The binder covered a surface of the enamine deaminase RidA (YjgF/YER057c/UK114 family, from Alphaproteobacteria) where a loop rich in basic residues lay beside a helix bearing acidic, basic and hydrophobic side chains. The binder was a 119-residue nanobody. All structures and effects on binding described here were computed, not measured.

Target sequence: MKQDFSRHEIDAPDAPRTTHRRYSQGIEIRNVSRTLYISGQIPVEADGARPSDFKAQARLAWRNVERQLAAAGMSLDDLVKVTVFLASYEYRDENAEVRFEIMGDRMVALSTVIAGPYDPAWLIEIEAIAAA

Starting nanobody: EVQLVESGGGLVQPGGSLRLSCAASGFTFKYWSMSWVRQAPGKGLEWVSYIKYDGSEINYADSVKGRFTISRDNSKNTLYLQMNSLRAEDTASYYCARIDMETDEYDVWGQGTLVTVSS

Predicted complex (target, then binder):
């Protein structure tokens, strides 16, 4: 009998712990049948349009993540790891709010890094890993 | 500008009640979990109460359970602390604090409001 896919939050007792954060310190996955690696999604539409407002850019970058998931027959529920690249520290609050708006109570392993995306007009870029 | 402003402190007799308010501005209040934290004169910070962003989870320090009630009105961007059966040991400056979604630390604090419980 095949082992079923499972995922488990990891929170080491001898490392810094938090009780109310909106992400997991680690996600362990077992018996994975397929893994999707999503390149950094930029805040640009297929036709090249790019909003100037940070929240609009963040929503669009997340929508592009969802589009890649959908193309593979996956959804946000399948995300395991997300890395967010922010152009500036000033966007940290709005970034957290948009991520909550999109992800809700879904738990992933998360890194948020202040590192300018390739084009200075991109205020955010999101890469992700999904598994099923 | 991200701000938290407490109000409602004052002088009250033992056994009395006060209601503290914390007005939030400059961020989307309904997405953020909040705490009340207090500091008695000459003492360190003491966590008092926690409320989840949607109000679905609430916790209290043992020292205030049954006497204090935390609540929030997300439509008014306001956090509340109803304090009943006040005791002298509740004398403190009371702060509301926002919990950072990324670090789970308090990243925004109000200026505090003084509660004095005295005969």
């Amino acid at each position: 009998m095949k082992q079923d896919f499972s995922r488990h939050e990891i929170d080491a007792p001898d490392a810094p712990r938090t009780t109310h954060r909106r992400y997991s310190q680690g996600i362990e996955i077992r018996n994975v049948s397929r893994t999707l690696y999503i390149s950094g999604q930029i805040p640009v539409e297929a036709d090249g349009a790019r909003p100037s407002d940070f929240k609009a850019q963040a929503r669009l970058a997340w929508r592009n993540v969802e589009r890649q998931l959908a193309a593979a027959g996956m959804s946000l529920d399948d995300l395991v790891k997300v890395t967010v690249f922010l152009a500036s520290y000033e966007y940290r609050d709005e970034n957290a709010e948009v991520r909550f708006e999109i992800m809700g109570d879904r738990m992933v392993a998360l890194s948020t890094v202040i590192a300018g995306p390739y084009d200075p007009a991109w205020l955010i870029e999101i890469e992700a890993i999904a598994a099923a | 500008e991200v701000q938290l402003v407490e109000s409602g402190g004052g002088l009250v007799q033992p056994g009395g009640s006060l209601r503290l308010s914390c007005a939030a501005s400059g961020f989307t209040f309904k997405y953020w979990s909040m705490s009340w934290v207090r500091q008695a004169p000459g003492k360190g910070l003491e966590w008092v109460s926690y409320i989840k962003y949607d109000g679905s989870e609430i916790n209290y320090a043992d020292s205030v359970k049954g006497r204090f009630t935390i609540s929030r009105d997300n439509s008014k961007n306001t956090l509340y602390l109803q304090m009943n059966s006040l005791r002298a040991e509740d004398t403190a400056s009371y702060y509301c604090a926002r919990i950072d979604m990324e670090t789970d630390e308090y990243d925004v604090w109000g200026q505090g409001t003084l509660v004095t419980v005295s005969s």

Residues were numbered sequentially along each chain, not by an antibody scheme. Initially, the nanobody's CDR1 lay against the target helix around Glu97, while CDR2 and CDR3 reached both the helix and the target loop around His20. Each variant was made from and compared with the baseline, the best design so far.

## Variant 1: T28G+R98Y+E102F+T103P

According to the structural model, T28G+R98Y+E102F+T103P greatly decreased binding. The nanobody could not be placed reliably. The edits removed side chains that had formed a hydrogen bond to target Glu97 (binder Thr28) and salt bridges to target Asp93 and Arg99 (binder Arg98 and Glu102, respectively). These losses probably mattered, but could not be separated.

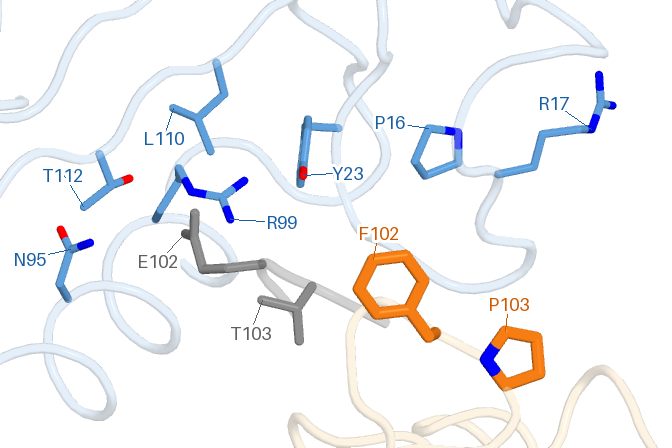
E102F and T103P, laid onto the earlier pose near target Tyr23, Arg99 and Thr112, with old side chains gray, new ones orange and target residues blue. In every panel, a dashed line is a polar contact in that particular model; the text follows the consensus of the predictions, so the two can differ.

## Variant 2: F27L

The prediction for F27L was a neutral change, and the baseline was kept. Phenylalanine and leucine at this CDR1 position both only grazed target Glu97, so the aromatic ring appeared dispensable.

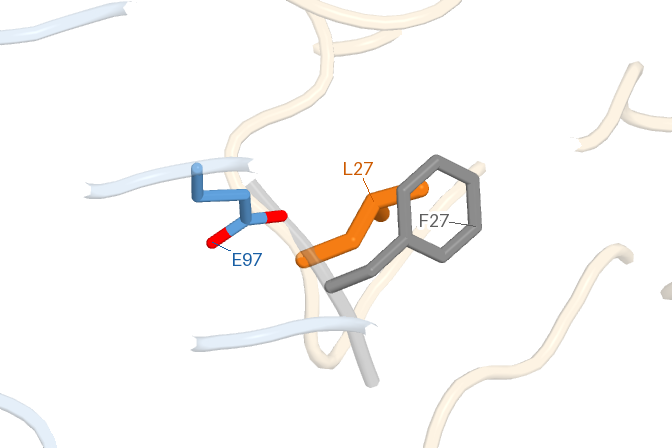
F27L beside target Glu97.

## Variant 3: F27N

In the F27N variant, predicted recognition of the target was far poorer than in the baseline. No reliable binding mode emerged. Since leucine was tolerated and target contact had been marginal, a hydrophobic side chain here may have supported the shape of CDR1.

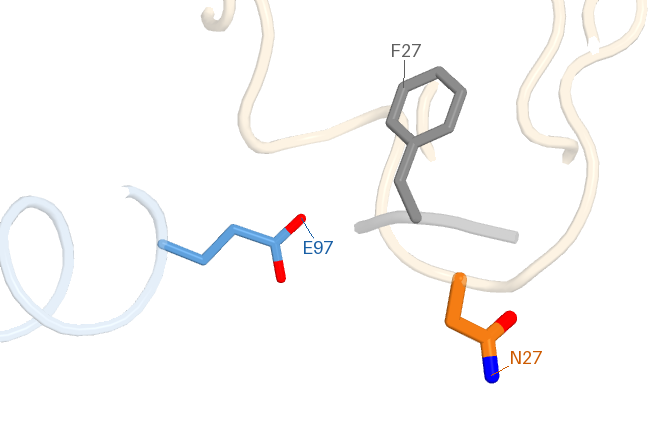
F27N, laid onto the earlier pose near target Glu97.

## Variant 4: T103D

Binding was modelled for T103D, which made little difference and was not retained. Like threonine, aspartate at this CDR3 position only brushed target Thr18, and its charge found no partner. The neighboring binder Asp104 lost its packing against target Arg21 without apparent cost.

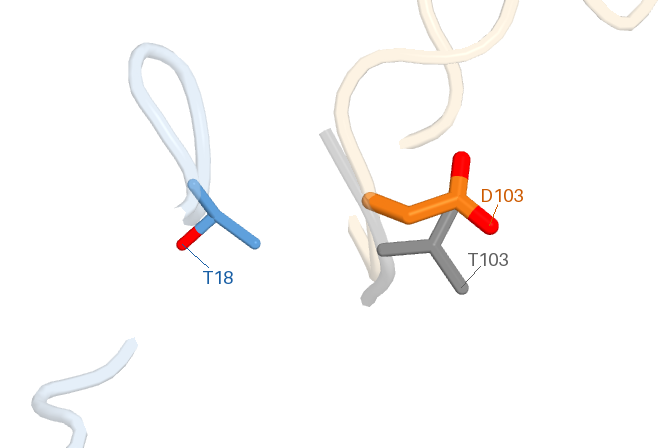
T103D beside target Thr18.

## Variant 5: D104K

Once D104K was in the sequence, predicted affinity was far lower. Binder Asp104 had nestled into the target loop, hydrogen-bonding to the backbone of Thr19 and His20; with lysine, the nanobody's placement was uncertain. A lysine side chain cannot accept hydrogen bonds, and its positive charge probably suited this basic loop poorly.

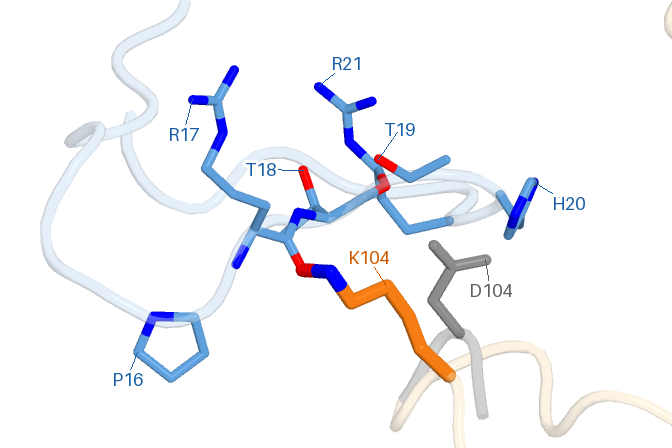
D104K beside the target loop from Pro16 to Arg21.

## Variant 6: Y53H

Y53H on the binder moved predicted binding up, giving a new baseline. In CDR2, histidine kept tyrosine's contacts with target Arg22 and Phe100 and its hydrogen bond to target Asp105. Elsewhere, binder Asp54 approached the like-charged target Asp105, and binder Trp32 lost contact with target Asp93. These contacts did not explain the gain.

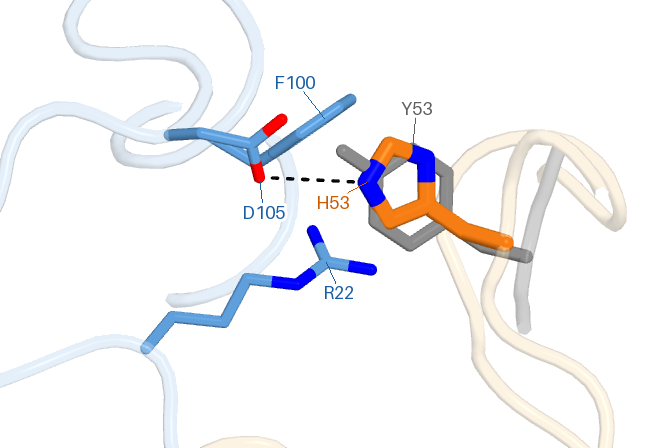
Y53H with target Arg22, Phe100 and Asp105.

## Variant 7: E102D

According to the structural model, E102D left binding essentially unaffected, and the baseline stood. The shorter CDR3 acid kept the salt bridge to target Arg99 and the backbone hydrogen bond to target Tyr23. The hydrogen bond to target Thr112 was lost and thus seemed expendable.

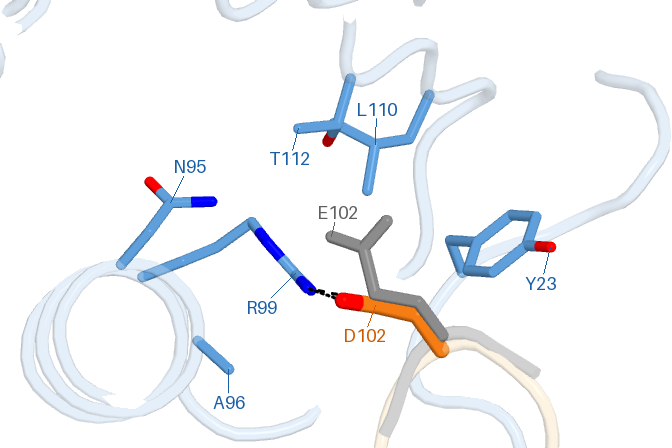
E102D with target Tyr23, Arg99 and Thr112.

## Variant 8: F27K+Y50T+E102R+D104Y

The prediction for F27K+Y50T+E102R+D104Y was a large setback. No dependable complex was obtained. The binder lost the hydrophobic Phe27, the Tyr50 ring against target His20, and two acids paired with target Arg99 and Arg21. Repulsion between binder Arg102 and target Arg99 was one of several plausible causes.

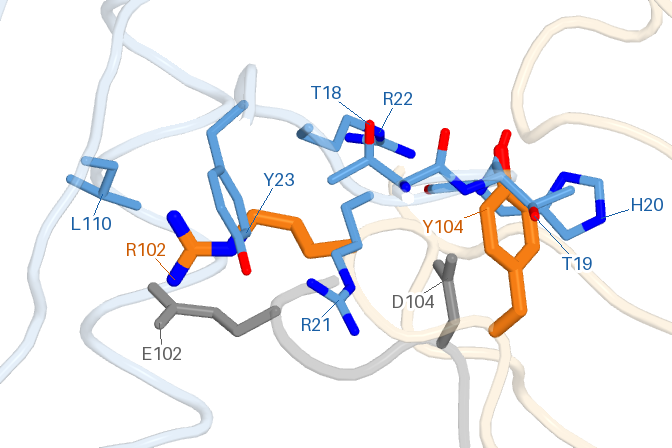
D104Y and E102R, laid onto the earlier pose near target Thr18 to Tyr23.

## Variant 9: Y31H

In the Y31H variant, modelled recognition was much poorer than in the baseline. Tyr31 in CDR1 had rested across target Glu97, Phe100 and Glu101, with a backbone hydrogen bond to target Arg22. The variant could not be positioned with confidence; the smaller, more polar ring may have covered the helix inadequately.

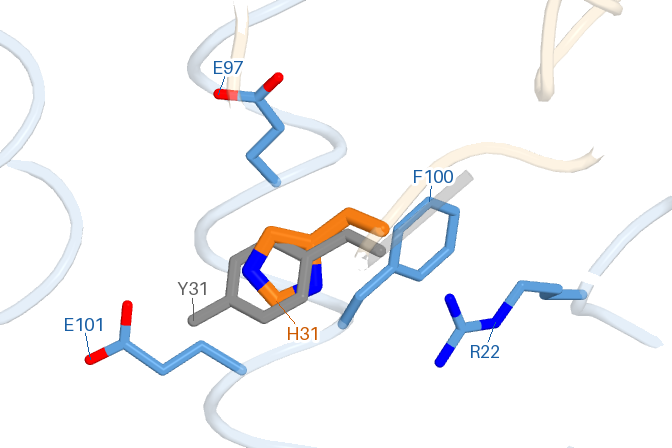
Y31H with target Arg22, Glu97, Phe100 and Glu101.

## Variant 10: Y31I+Y50L+E102W+D107R

Binding was computed for Y31I+Y50L+E102W+D107R, which hurt it severely. Binder Ile31 did not reach target Glu101, and binder Leu50 touched target His20 without the former hydrogen bond. Binder Trp102 lay against target Tyr23, Arg92 and Thr112 but gave up the Arg99 salt bridge. D107R exchanged one like-charged neighbor, target Asp93, for another, target Arg92. Any of these could have contributed.

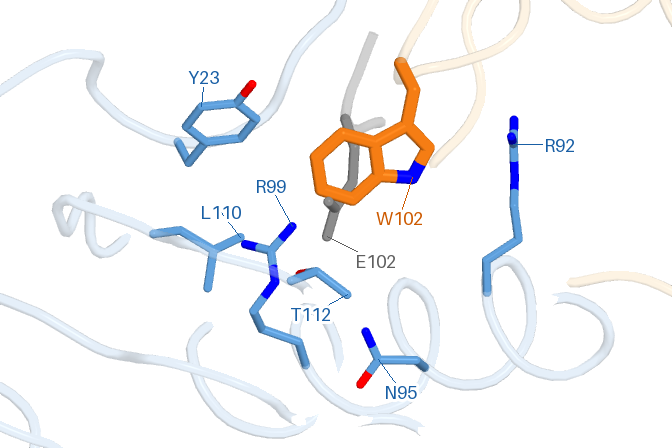
E102W with target Tyr23, Arg92, Arg99 and Thr112.

## Variant 11: E102T

With E102T in the sequence, expected affinity was far lower. Threonine kept the backbone hydrogen bond to target Tyr23 but lost the links to target Arg99 and Thr112. Because aspartate had lost only the latter and was tolerated, the salt bridge was probably the important interaction.

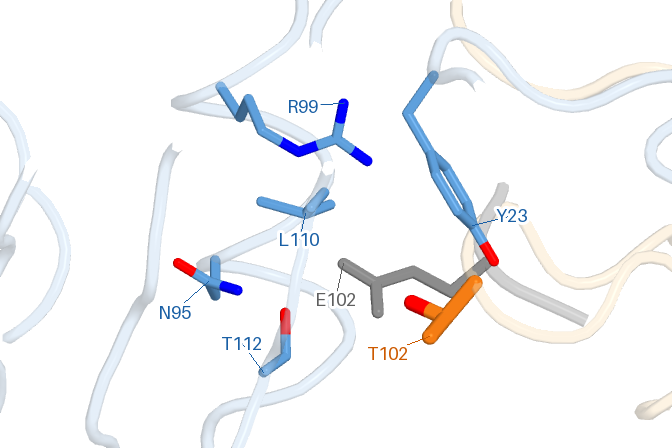
E102T with target Tyr23, Arg99 and Thr112.

## Variant 12: Y31V+S33R+I99L+D104N

Y31V+S33R+I99L+D104N on the binder sent predicted binding sharply down. Binder Arg33 hydrogen-bonded to target His20, but binder Tyr50 and Leu99 no longer held that histidine, and binder Val31 missed target Glu101. Binder Asn104, although similar in shape to aspartate, lost the hydrogen bonds to the target loop backbone and the Arg21 salt bridge. A looser hold on that loop was a likely cause, though no edit was isolated.

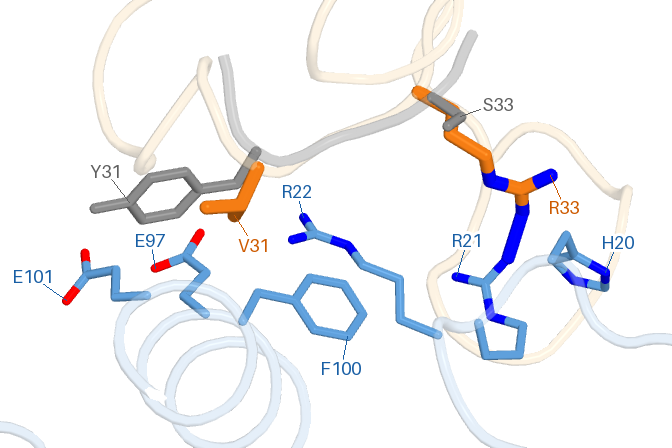
Y31V and S33R with target His20, Arg22, Glu97 and Phe100.

## Variant 13: S33D

According to the structural model, S33D increased binding, and it joined Y53H in the baseline. Ser33 in CDR1 had scarcely reached target Arg22, whereas aspartate formed a salt bridge with it. No other contact changed, making this charge pair the likely reason.

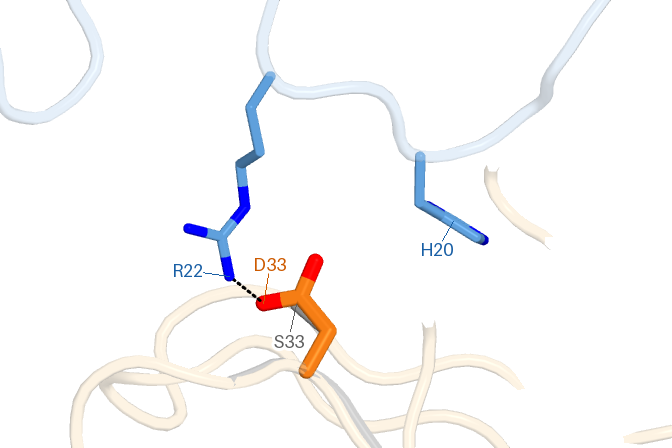
S33D with target His20 and Arg22.

## Variant 14: W32E

The computed result for W32E was a major setback. Trp32 in CDR1 had lain against target Asp93 and Glu97, hydrogen-bonding to the latter. The variant's binding mode was unresolved. Glutamate removed both ring and hydrogen-bond donor, and was probably repelled by these two acids.

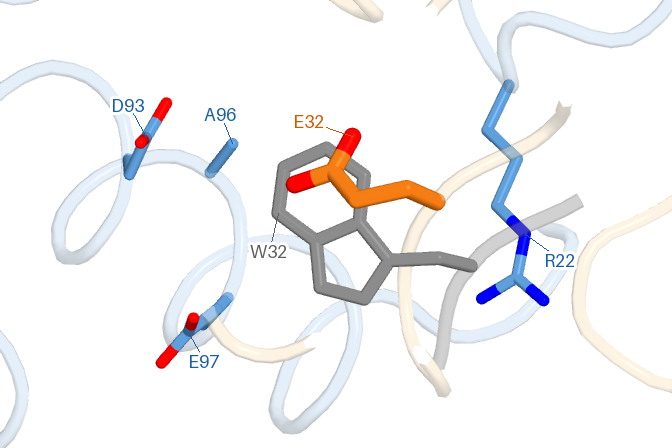
W32E with target Arg22, Asp93, Ala96 and Glu97.

## Variant 15: Y31H with binder Asp33 present

In this Y31H variant, predicted recognition was again far poorer than in the baseline. This time the contacts could be read: histidine touched target Phe100 and hydrogen-bonded to target Glu97, but lost tyrosine's packing against target Glu97 and Glu101. Binder Thr28 also lost a hydrogen bond to target Glu97. The new polar contact apparently could not replace broad coverage of the helix.

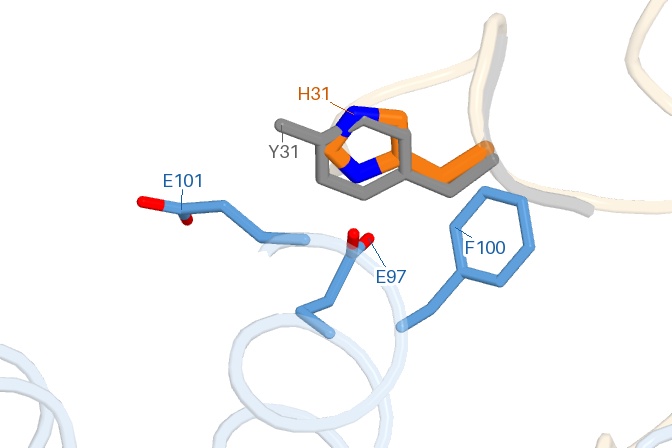
Y31H with target Glu97, Phe100 and Glu101.

## Variant 16: H53W+E57D+T103W+D104Y

Binding was modelled for H53W+E57D+T103W+D104Y, which hurt it. Binder Trp53 stayed against target Phe100 without the Asp105 hydrogen bond, and E57D removed a marginal contact with target His20. Binder Tyr104 left the target loop and only skimmed target Arg92. New packing of binder Trp103 against target Pro16 and Gln25 apparently did not offset the combined losses.

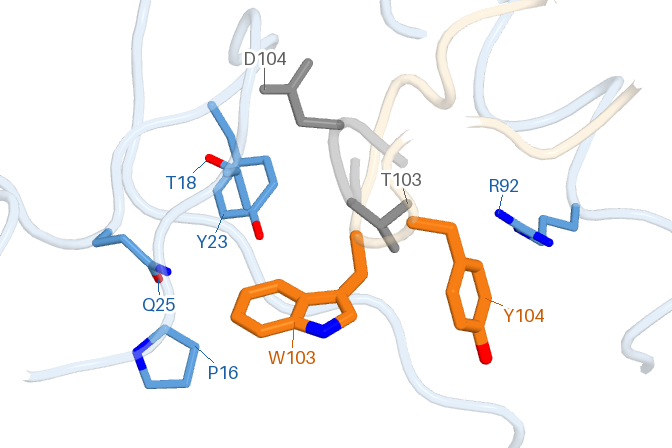
D104Y and T103W near target Pro16, Gln25 and Arg92, with the old binder laid onto the new pose.

## Variant 17: K30R+H53Y+E102D+D107S

Once K30R+H53Y+E102D+D107S was in the sequence, predicted affinity was higher, and all four edits entered the baseline. Binder position 30 had no stable target contact before or after. The restored binder Tyr53 kept histidine's contacts, while binder Asp102 retained the salt bridge to target Arg99 and settled against target Tyr23. D107S removed an acid beside target Asp93, possibly easing repulsion, although binder Asp100 now lay near that residue. No single edit could be credited.

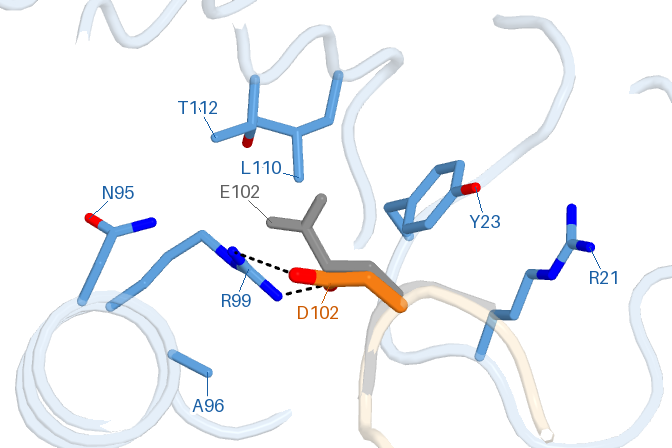
E102D with target Arg21, Tyr23, Arg99 and Thr112.

## Variant 18: T28N+Y53T+D102Y+T103S

T28N+Y53T+D102Y+T103S on the binder took predicted binding far below the baseline. Binder Asn28 preserved the hydrogen bonds to target Glu97, and binder Ser103 made little contact. Binder Thr53 lost the hydrogen bond to target Asp105, and binder Tyr102 the salt bridge to target Arg99. Backbone hydrogen bonds from binder Tyr31 and Met101 to target Arg22 also disappeared. The missing salt bridge echoed E102T, but was not isolated here.

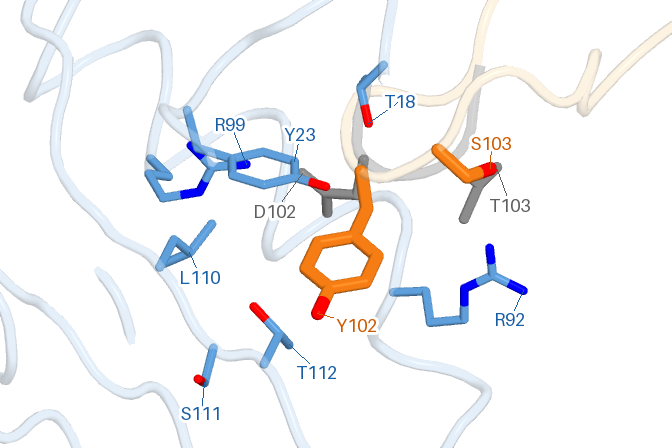
D102Y and T103S with target Thr18, Tyr23 and Arg99.

## Final design and target preferences

Variant 17 was the best design, with predicted binding far better than at the start. Its net edits were K30R+S33D+E102D+D107S, position 53 having returned to tyrosine.

Final sequence: EVQLVESGGGLVQPGGSLRLSCAASGFTFRYWDMSWVRQAPGKGLEWVSYIKYDGSEINYADSVKGRFTISRDNSKNTLYLQMNSLRAEDTASYYCARIDMDTDEYSVWGQGTLVTVSS

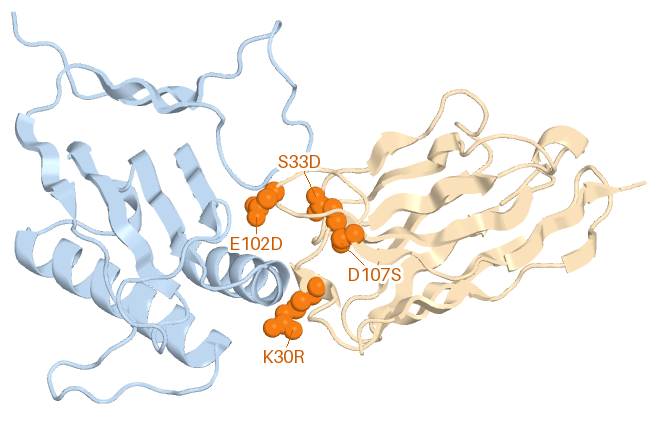
The whole final complex, with the target pale blue, the binder pale orange and side chains that differ from the start as orange spheres.

The predictions favored binder acids facing the target's basic features: Asp33 against target Arg22, aspartate or glutamate at 102 against target Arg99, and Asp104 against the target backbone from Thr19 to Arg21. Along the target helix they favored large aromatics, with binder Tyr31 over target Glu97, Phe100 and Glu101, and binder Trp32 over target Asp93 and Glu97. They also favored a hydrophobic residue at binder position 27 and accommodated histidine or tyrosine at 53, both of which reached target Phe100 and Asp105. Binder Thr28, Tyr50 and Arg98 made polar contacts with target Glu97, His20 and Asp93, respectively, but were never edited alone.

The predictions disfavored removing the acid at binder position 102 or 104, shrinking binder Tyr31, and placing an acid at binder position 32. Negative charge appeared useful only where it met a complementary partner: binder position 33 faced a target arginine, while adjacent position 32 faced two acids.